The binder covers a short helix and two neighbouring loops on an acetyltransferase from the fungus Colletotrichum. This surface mixes exposed leucine and aromatic side chains with charged groups and accessible backbone. Nobody has made or assayed these binders, so every structure and every effect on binding is a prediction.

Target sequence: MPIEIRTALERDLKRCAEIGHVAFGKCAFNKIMFPGYEPKDGFLGLRTTDLVRQLRDDPTVRMFVAIDTERRSGCEIVGFAKWHVYQNGMPSSKTKLHSWGSSCNVEACNLVFGGVGEMRDRLIQGRPCIYLHILVTEPQYQHRGVGQNLLAFGIQESLRLELPAYLEATEAGHSLYQKAGFDDVEVHRADLTKFGGHRPCMTWGMIREPYSWFP

Starting binder: SSDEDDIIIAQDSDFMELLMILMMMLEAEGNDEEDAEEAMQKIIKKADSNENGTITVSEIVDILIENGLAKDEDAARALVEDAIRQARNR

Predicted starting complex, target first:
């Protein structure tokens, strides 16, 4: 497949939000965190607007799309990555949130999202870094090098700026990042069994140092 | 912030989080997803049209009432203020 990586444009971002919605809709942990809530489009309009505002107004944001050049217009985007280049330091995460709304399991959301935020703050301590916030690929393009191609720009920025790269990996993405030279630093385990989960929600805090020889 | 203040909503990440929380609250009360989404987009357009990029709680409340998403001003204000509290939680 002829896959091209380019900088995202505003017109791409609705499609990027769609890919993200599909990628997260398969996760059993989302059903635990949002048990009675099944929006038709997963807040597609608001999520698109949010991405557009970030692209326009957040100078740390870098967005990239993966293009299948043989696919018809309107469907050619098959992957999306959002990086932050925090040269002046990563902002602190919000603390434990009461902010998940009445349609969600607040305790489950705080165990997963709040815990990952606390891990991020411990590992980075506000230091400058290159942060991978989002990496998603259409299911039929997974395991075809799209994810690796979307990582290349952030790894190059990490090397160019001499800043570490940081991310939080799900179980599904963990091996991709290990192969790209990211090392496990901490694992967060959210125990969701009291909410009906069958296994802990695992998230790995991973760092890649900016050394050109060793990934 | 104090309970007396109208909210000045700047162009920051808390604004979009507020709208996503508010949309979830509206849908949990049985409102149609498309109607709630339309109201959220109207709130964004209103904030963008205001010269300083802000919007007040009263303006958001008016949009909710005009779009049939709240029974009265007190109900709408309670939803909006609760969503703001959640979006600003430290």
């Amino acid at each position: 497949m002829p896959i091209e990586i380019r900088t995202a444009l505003e017109r791409d971002l609705k499609r990027c939000a769609e890919i993200g919605h599909v990628a997260f809709g398969k996760c059993a942990f989302n059903k635990i965190m949002f048990p009675g809530y099944e929006p038709k489009d997963g807040f597609l309009g608001l999520r698109t607007t949010d991405l557009v505002r970030q692209l326009r107004d957040d100078p740390t944001v870098r967005m990239f799309v993966a293009i299948d050049t043989e696919r018809r217009s309107g469907c050619e985007i098959v992957g999306f990555a959002k990086w932050h280049v925090y040269q002046n330091g990563m902002p602190s995460s919000k603390t434990k949130l009461h902010s998940w709304g009445s349609s969600c399991n607040v305790e489950a959301c705080n165990l997963v999202f709040g815990g990952v935020g606390e891990m991020r703050d411990r590992l980075i301590q506000g230091r400058p870094c290159i942060y991978l916030h989002i990496l998603v690929t259409e299911p039929q393009y997974q395991h075809r090098g799209v994810g690796q191609n979307l990582l290349a720009f952030g790894i190059q920025e990490s090397l160019r700026l001499e800043l570490p790269a940081y991310l939080e990996a799900t179980e599904a993405g963990h091996s991709l990042y290990q192969k790209a030279g990211f090392d496990d630093v901490e694992v967060h385990r959210a125990d969701l069994t009291k909410f009906g989960g069958h296994r802990p929600c695992m998230t790995w805090g991973m760092i890649r140092e900016p050394y050109s020889w060793f990934p | 912030s104090s309970d007396e203040d109208d909210i000045i909503i700047a162009q920051d990440s808390d604004f979009m989080e507020l709208l996503m929380i508010l949309m979830m609250m509206l849908e949990a009360e049985g409102n149609d997803e498309e109607d709630a989404e339309e109201a959220m987009q109207k709130i964004i357009k209103k904030a963008d049209s205001n010269e300083n990029g802000t919007i007040t709680v009263s303006e958001i409340v008016d949009i909710l009432i005009e779009n049939g998403l709240a029974k009265d001003e007190d109900a709408a204000r309670a939803l909006v203020e609760d969503a703001i509290r959640q979006a600003r939680n430290r």

The 90-residue binder meets the target mainly through its first two helices. Each variant is compared with the parent sequence, meaning the best design up to that point.

What happens with tyrosine in place of Met16 and aspartate in place of Glu33? In the binder's first helix, Met16 lies against target Leu46, Thr49, Asp50 and Arg53. In the second, Glu33 touches target Pro39 and Lys40 and hydrogen bonds to the backbone of Lys40 and Asp41. The variant is predicted to bind much more weakly, and no reliable bound structure emerges. A rigid ring may fit poorly, or the shorter acid may fall short, but the two effects cannot be separated here.

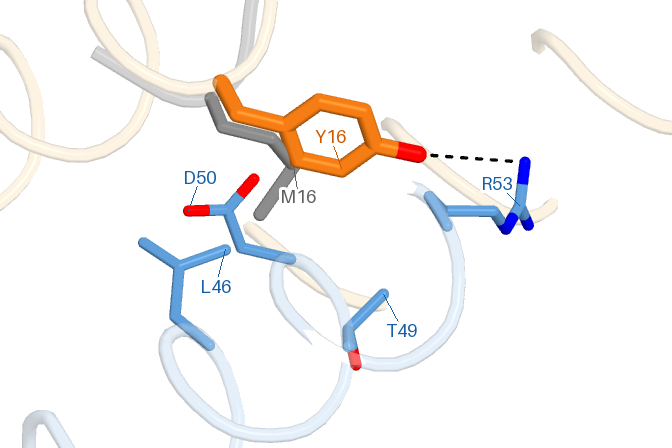
Tyrosine in place of Met16, near target Leu46, Thr49, Asp50 and Arg53, with the old side chain gray, the new one orange and target residues blue. These views use one predicted model apiece and draw its polar contacts as dashes; the discussion ignores those that don't recur across predictions.

What about tyrosine in place of Phe15 and asparagine in place of Glu27? Both are in the first helix, where Phe15 grazes target Arg53 and Glu27 touches and hydrogen bonds to target Tyr37. Predicted binding is about the same, so the parent sequence stays. Tyr15 settles against Arg53, while Asn27 trades Tyr37 for target Phe43. Gains and losses may cancel.

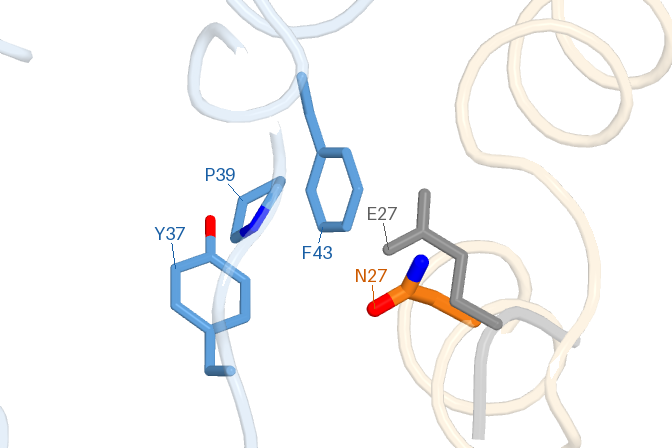
Asparagine in place of Glu27, with target Tyr37, Pro39 and Phe43.

How does threonine in place of Met40 fare? This methionine reaches from the binder's second helix to target Leu46. The swap is expected to hurt. Thr40 makes no lasting contact with the target, probably because it is too short and polar to cover the leucine. Binder Glu37 also ends up near target Asp41, another negative charge.

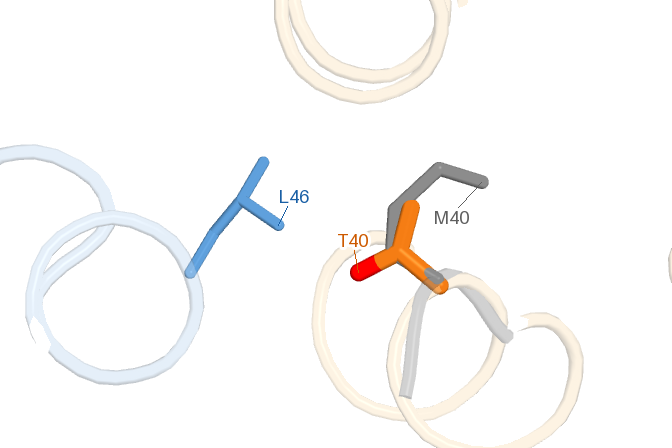
Threonine in place of Met40, with target Leu46.

What comes of glutamine in place of Met20 and threonine in place of Ala28? Both belong to the first helix: Met20 rests on target Leu46, Arg47 and Asp50, and Ala28 just brushes target Ser102 and Ser103. The pair is expected to hurt badly, and the binder cannot be placed with confidence. Burying a polar amide against leucine could be costly, though threonine may also strain the helix.

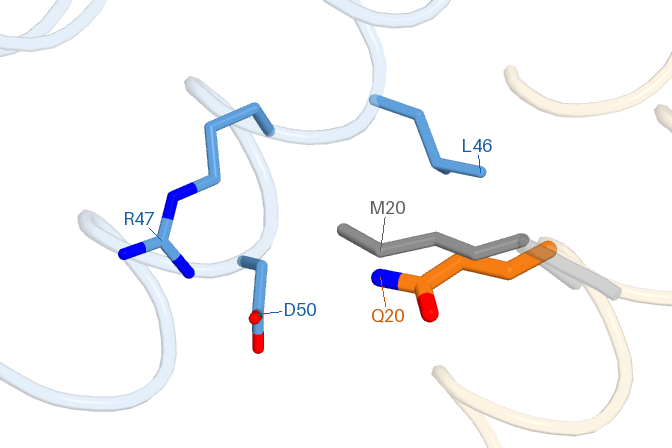
Glutamine in place of Met20, with target Leu46, Arg47 and Asp50.

Suppose the binder has tyrosine in place of Phe15 and arginine in place of Glu37? Phe15 hardly reaches target Arg53, whereas Glu37, in the second helix, lies on target Gly45 and hydrogen bonds to the backbone of Leu46. This variant is predicted to bind far more weakly, with no dependable bound arrangement. Backbone NH groups at the start of a helix welcome an acid, and arginine cannot accept their hydrogen bonds. That is a plausible cause, although the tyrosine may contribute.

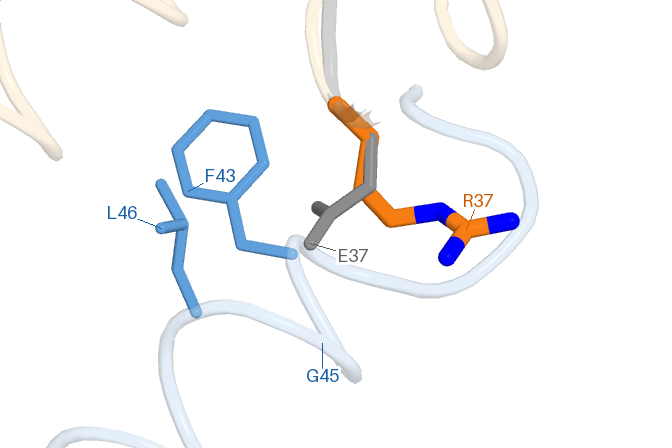
Arginine in place of Glu37, overlaid on the parent's pose, with target Phe43, Gly45 and Leu46.

What does proline in place of Ala28 do? The alanine, at the end of the first helix, only skims target Ser102 and Ser103. The variant is predicted to bind more weakly. Proline skims the same serines, but binder Glu33 leaves target Lys40 and binder Glu37 loses its hydrogen bond to target Leu46. Proline may distort the turn that positions the second helix.

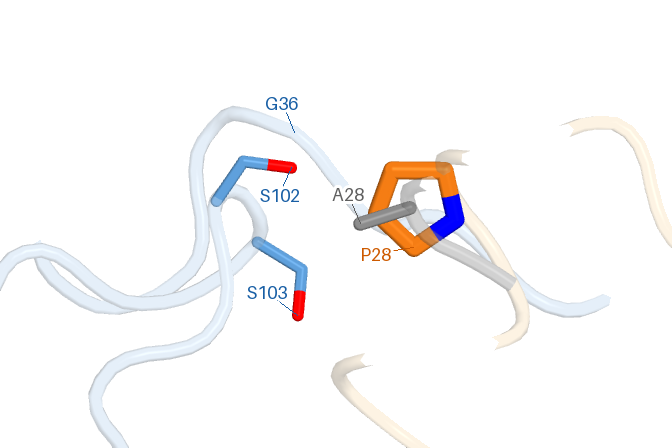
Proline in place of Ala28, with target Gly36, Ser102 and Ser103.

How about lysine in place of Glu27? This reverses the charge of the residue that hydrogen bonds to target Tyr37. The swap is expected to make little difference and is not kept. Like asparagine before it, lysine contacts target Phe43 instead, which suggests that the bond to Tyr37 is replaceable.

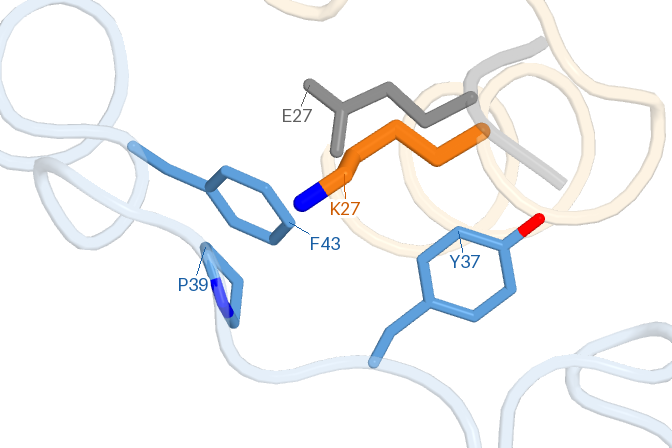
Lysine in place of Glu27, with target Tyr37, Pro39 and Phe43.

What is the effect of tyrosine in place of Phe15 by itself? The phenylalanine has only a glancing contact with target Arg53. Adding the hydroxyl is expected to hurt. Tyr15 is just as loosely engaged, so the contacts offer no explanation. The swap may have added to the loss seen with Arg37, while Asn27 seems to have offset it.

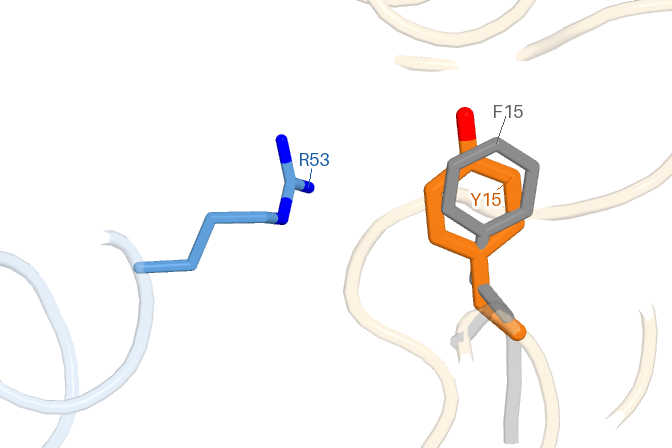
Tyrosine in place of Phe15, with target Arg53.

And glutamate in place of Gln86? From the binder's fourth helix, the glutamine leans on target Ser99. The variant is predicted to bind more weakly. Glu86 contacts target His98 instead, and its charge may be harder to shield from water against this loop than a neutral amide.

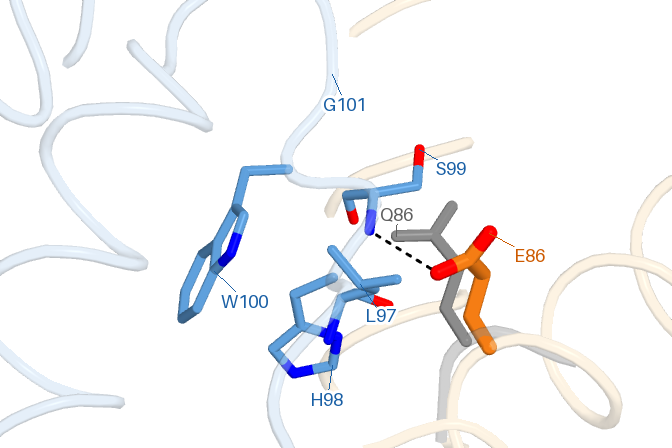
Glutamate in place of Gln86, with the target loop from Leu97 to Gly101.

What follows from methionine in place of Phe15? The ring being replaced lies at the fringe of the interface, beside target Arg53. This swap is expected to hurt, and the complex becomes too uncertain to read. Since tyrosine alone also does worse, phenylalanine may matter for the binder's own packing.

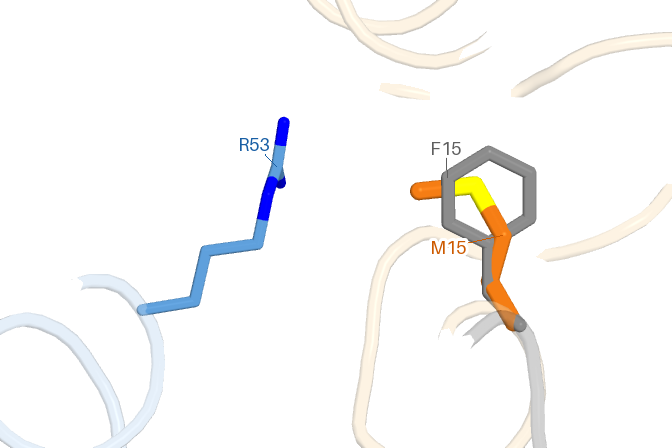
Methionine in place of Phe15, with target Arg53.

What happens with arginine in place of Gln11 and aspartate in place of Glu37? Gln11, in a binder loop, scarcely meets target Arg53, while Glu37 sits on target Gly45 and bonds to the Leu46 backbone. The variant is predicted to bind more tightly and becomes the parent sequence. Arg11 stays peripheral and Asp37 keeps both contacts. Elsewhere, binder Glu17 gains a hydrogen bond to target His98, and binder Glu33 meets target Phe43. The shorter acid may cap the target helix more snugly, but neither swap can be credited alone.

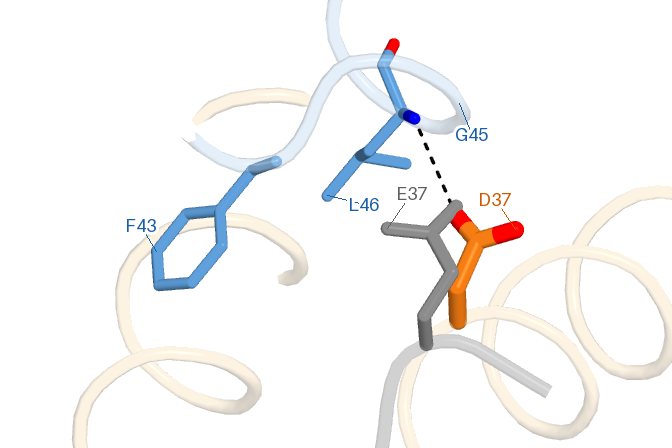
Aspartate in place of Glu37, with target Phe43, Gly45 and Leu46.

How does phenylalanine in place of Met20 fare? In the current parent sequence, the methionine touches target Leu46 and Arg47. The swap is expected to help and is carried forward. Phe20 keeps both contacts and reaches target Asp50, although binder Glu17 loses its bond to target His98 and binder Glu33 leaves target Lys40. A broad ring probably covers the leucine and the arginine's hydrocarbon stem more fully.

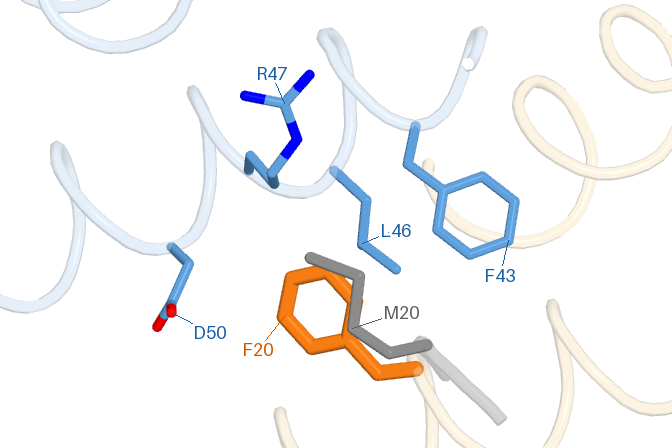
Phenylalanine in place of Met20, with target Phe43, Leu46, Arg47 and Asp50.

What about arginine in place of Phe20? The ring spans target Leu46, Arg47 and Asp50. The variant is predicted to bind much more weakly, and no trustworthy complex results. Although Asp50 offers an opposite charge, arginine would probably be partly buried beside Leu46 and repelled by Arg47. Together with the glutamine variant, this suggests that the position needs a nonpolar side chain.

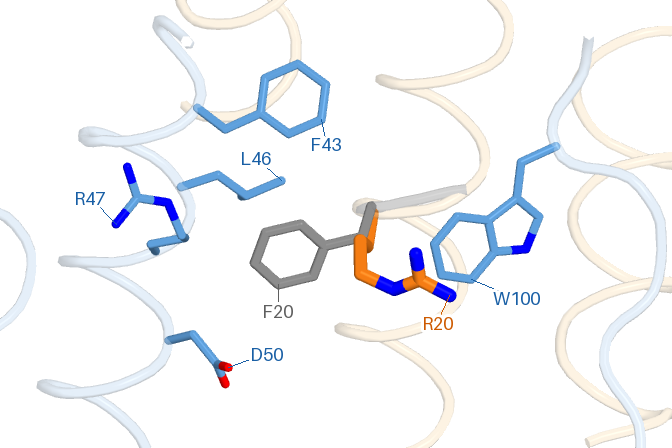
Arginine in place of Phe20, overlaid on the parent's pose, with target Phe43, Leu46, Arg47, Asp50 and Trp100.

What does asparagine in place of Met24 do? This first-helix methionine nestles against target Phe43 and Trp100. The swap is expected to hurt severely. Asn24 keeps Phe43 but exchanges Trp100 for a backbone hydrogen bond to target Ser102, and the binder shifts. Binder Ile21 also leaves Trp100, and binder Glu17 loses its salt bridge to target Lys94. New polar contacts apparently cannot repay the lost cover over the tryptophan.

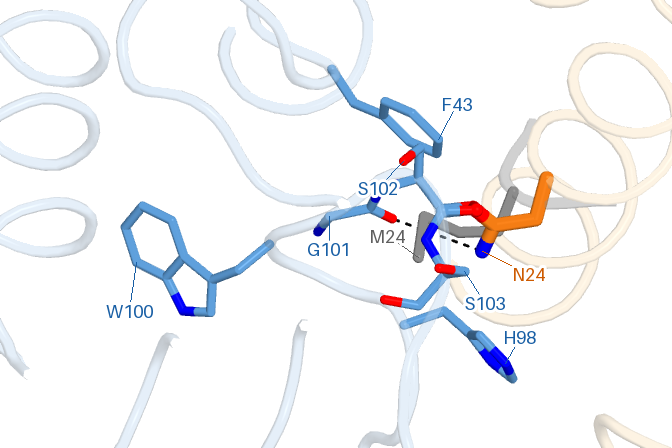
Asparagine in place of Met24, with target Phe43, His98 and Trp100 through Ser103.

Suppose there is arginine in place of Glu17? The glutamate, in the first helix, forms a salt bridge with target Lys94. The variant is predicted to bind far more weakly, leaving the binder's position unresolved. The likely reason is that an attraction to the lysine becomes a repulsion.

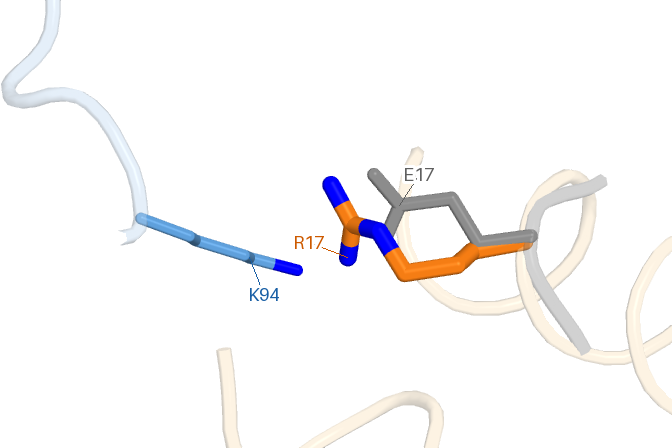
Arginine in place of Glu17, overlaid on the parent's pose, with target Lys94.

What comes of aspartate in place of Glu33 alone? In this parent sequence, the glutamate sits close to the like charge of target Asp41. Shortening it is expected to hurt. Asp33 touches target Pro39 and bonds to the Lys40 backbone, yet remains near Asp41, and the salt bridge from binder Glu17 to target Lys94 disappears. The shorter side chain may pull the binder out of alignment without easing the repulsion.

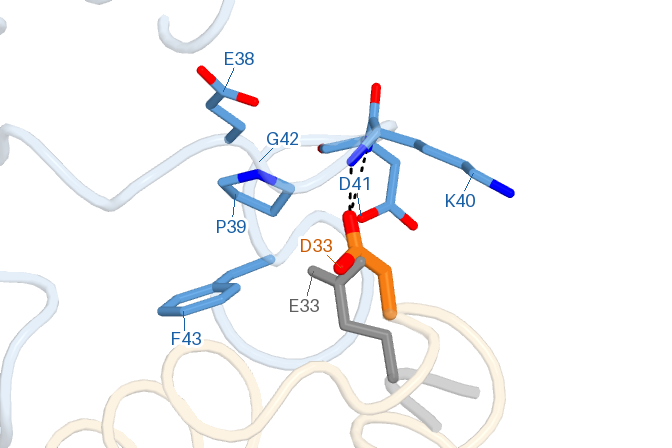
Aspartate in place of Glu33, with the target loop from Glu38 to Phe43.

How about alanine in place of Met23? This first-helix methionine lies across target Phe43 and Leu46. The swap is expected to help, and the variant becomes the parent sequence. Ala23 touches only Phe43, but binder Met16 gains contact with target Thr49, and binder Glu27 meets target Tyr37 and hydrogen bonds to target Ser103. Binder Phe15 and Asp48 lose their contacts with target Arg53. Removing bulk may let the helix settle more closely.

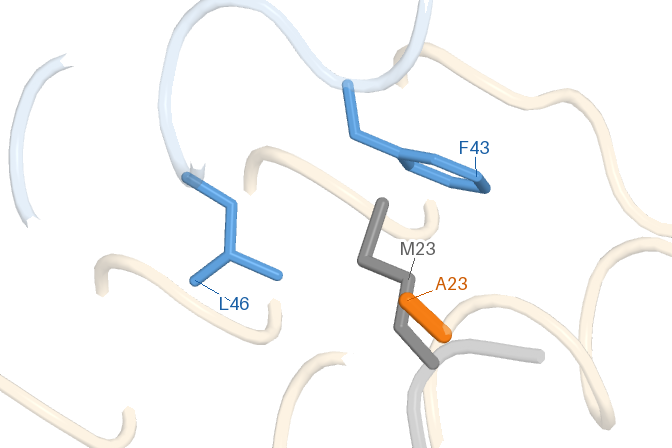
Alanine in place of Met23, with target Phe43 and Leu46.

What is the effect of valine in place of Ile44? The isoleucine, in the binder's second helix, rests on target Thr49. Predicted binding is essentially unchanged, and the swap is not kept. Valine makes the same contact, so the extra carbon seems dispensable.

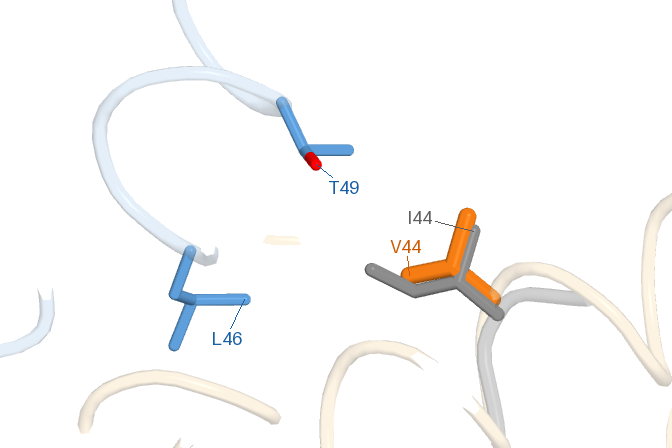
Valine in place of Ile44, with target Leu46 and Thr49.

The best design overall carries Arg11, Phe20, Ala23 and Asp37. It is predicted to bind much more tightly than the starting binder, with a confidently modelled interface.

Final binder: SSDEDDIIIARDSDFMELLFILAMMLEAEGNDEEDADEAMQKIIKKADSNENGTITVSEIVDILIENGLAKDEDAARALVEDAIRQARNR

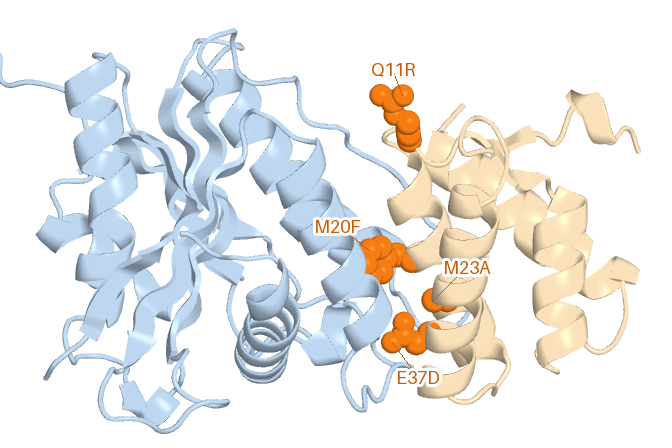
The final complex, with the target pale blue, the binder pale orange and side chains that differ from the start as orange spheres.

For this target, the predictions favor a nonpolar centre with well-placed polar groups around it. Binder Met16, Leu19, Phe20 and Met40 surround target Leu46, while binder Ile21, Met24 and Met25 cover target Trp100. On the binder, position 20 does best with an aromatic ring, positions 24 and 40 with long hydrophobic side chains, and position 23 with a small one beside target Phe43.

At the edges, the predictions favor glutamate at binder position 17, near target Lys94 and His98, and at 33, along the loop around target Lys40. An acid suits binder position 37, facing the backbone at the start of the target helix, with aspartate in the best design. Binder Phe15 and Gln86 are worth keeping, while positions 27 and 44 appear more forgiving. The swaps to avoid are polar or charged residues in the nonpolar centre, proline at 28, and arginine at 17 or, less certainly, at 37.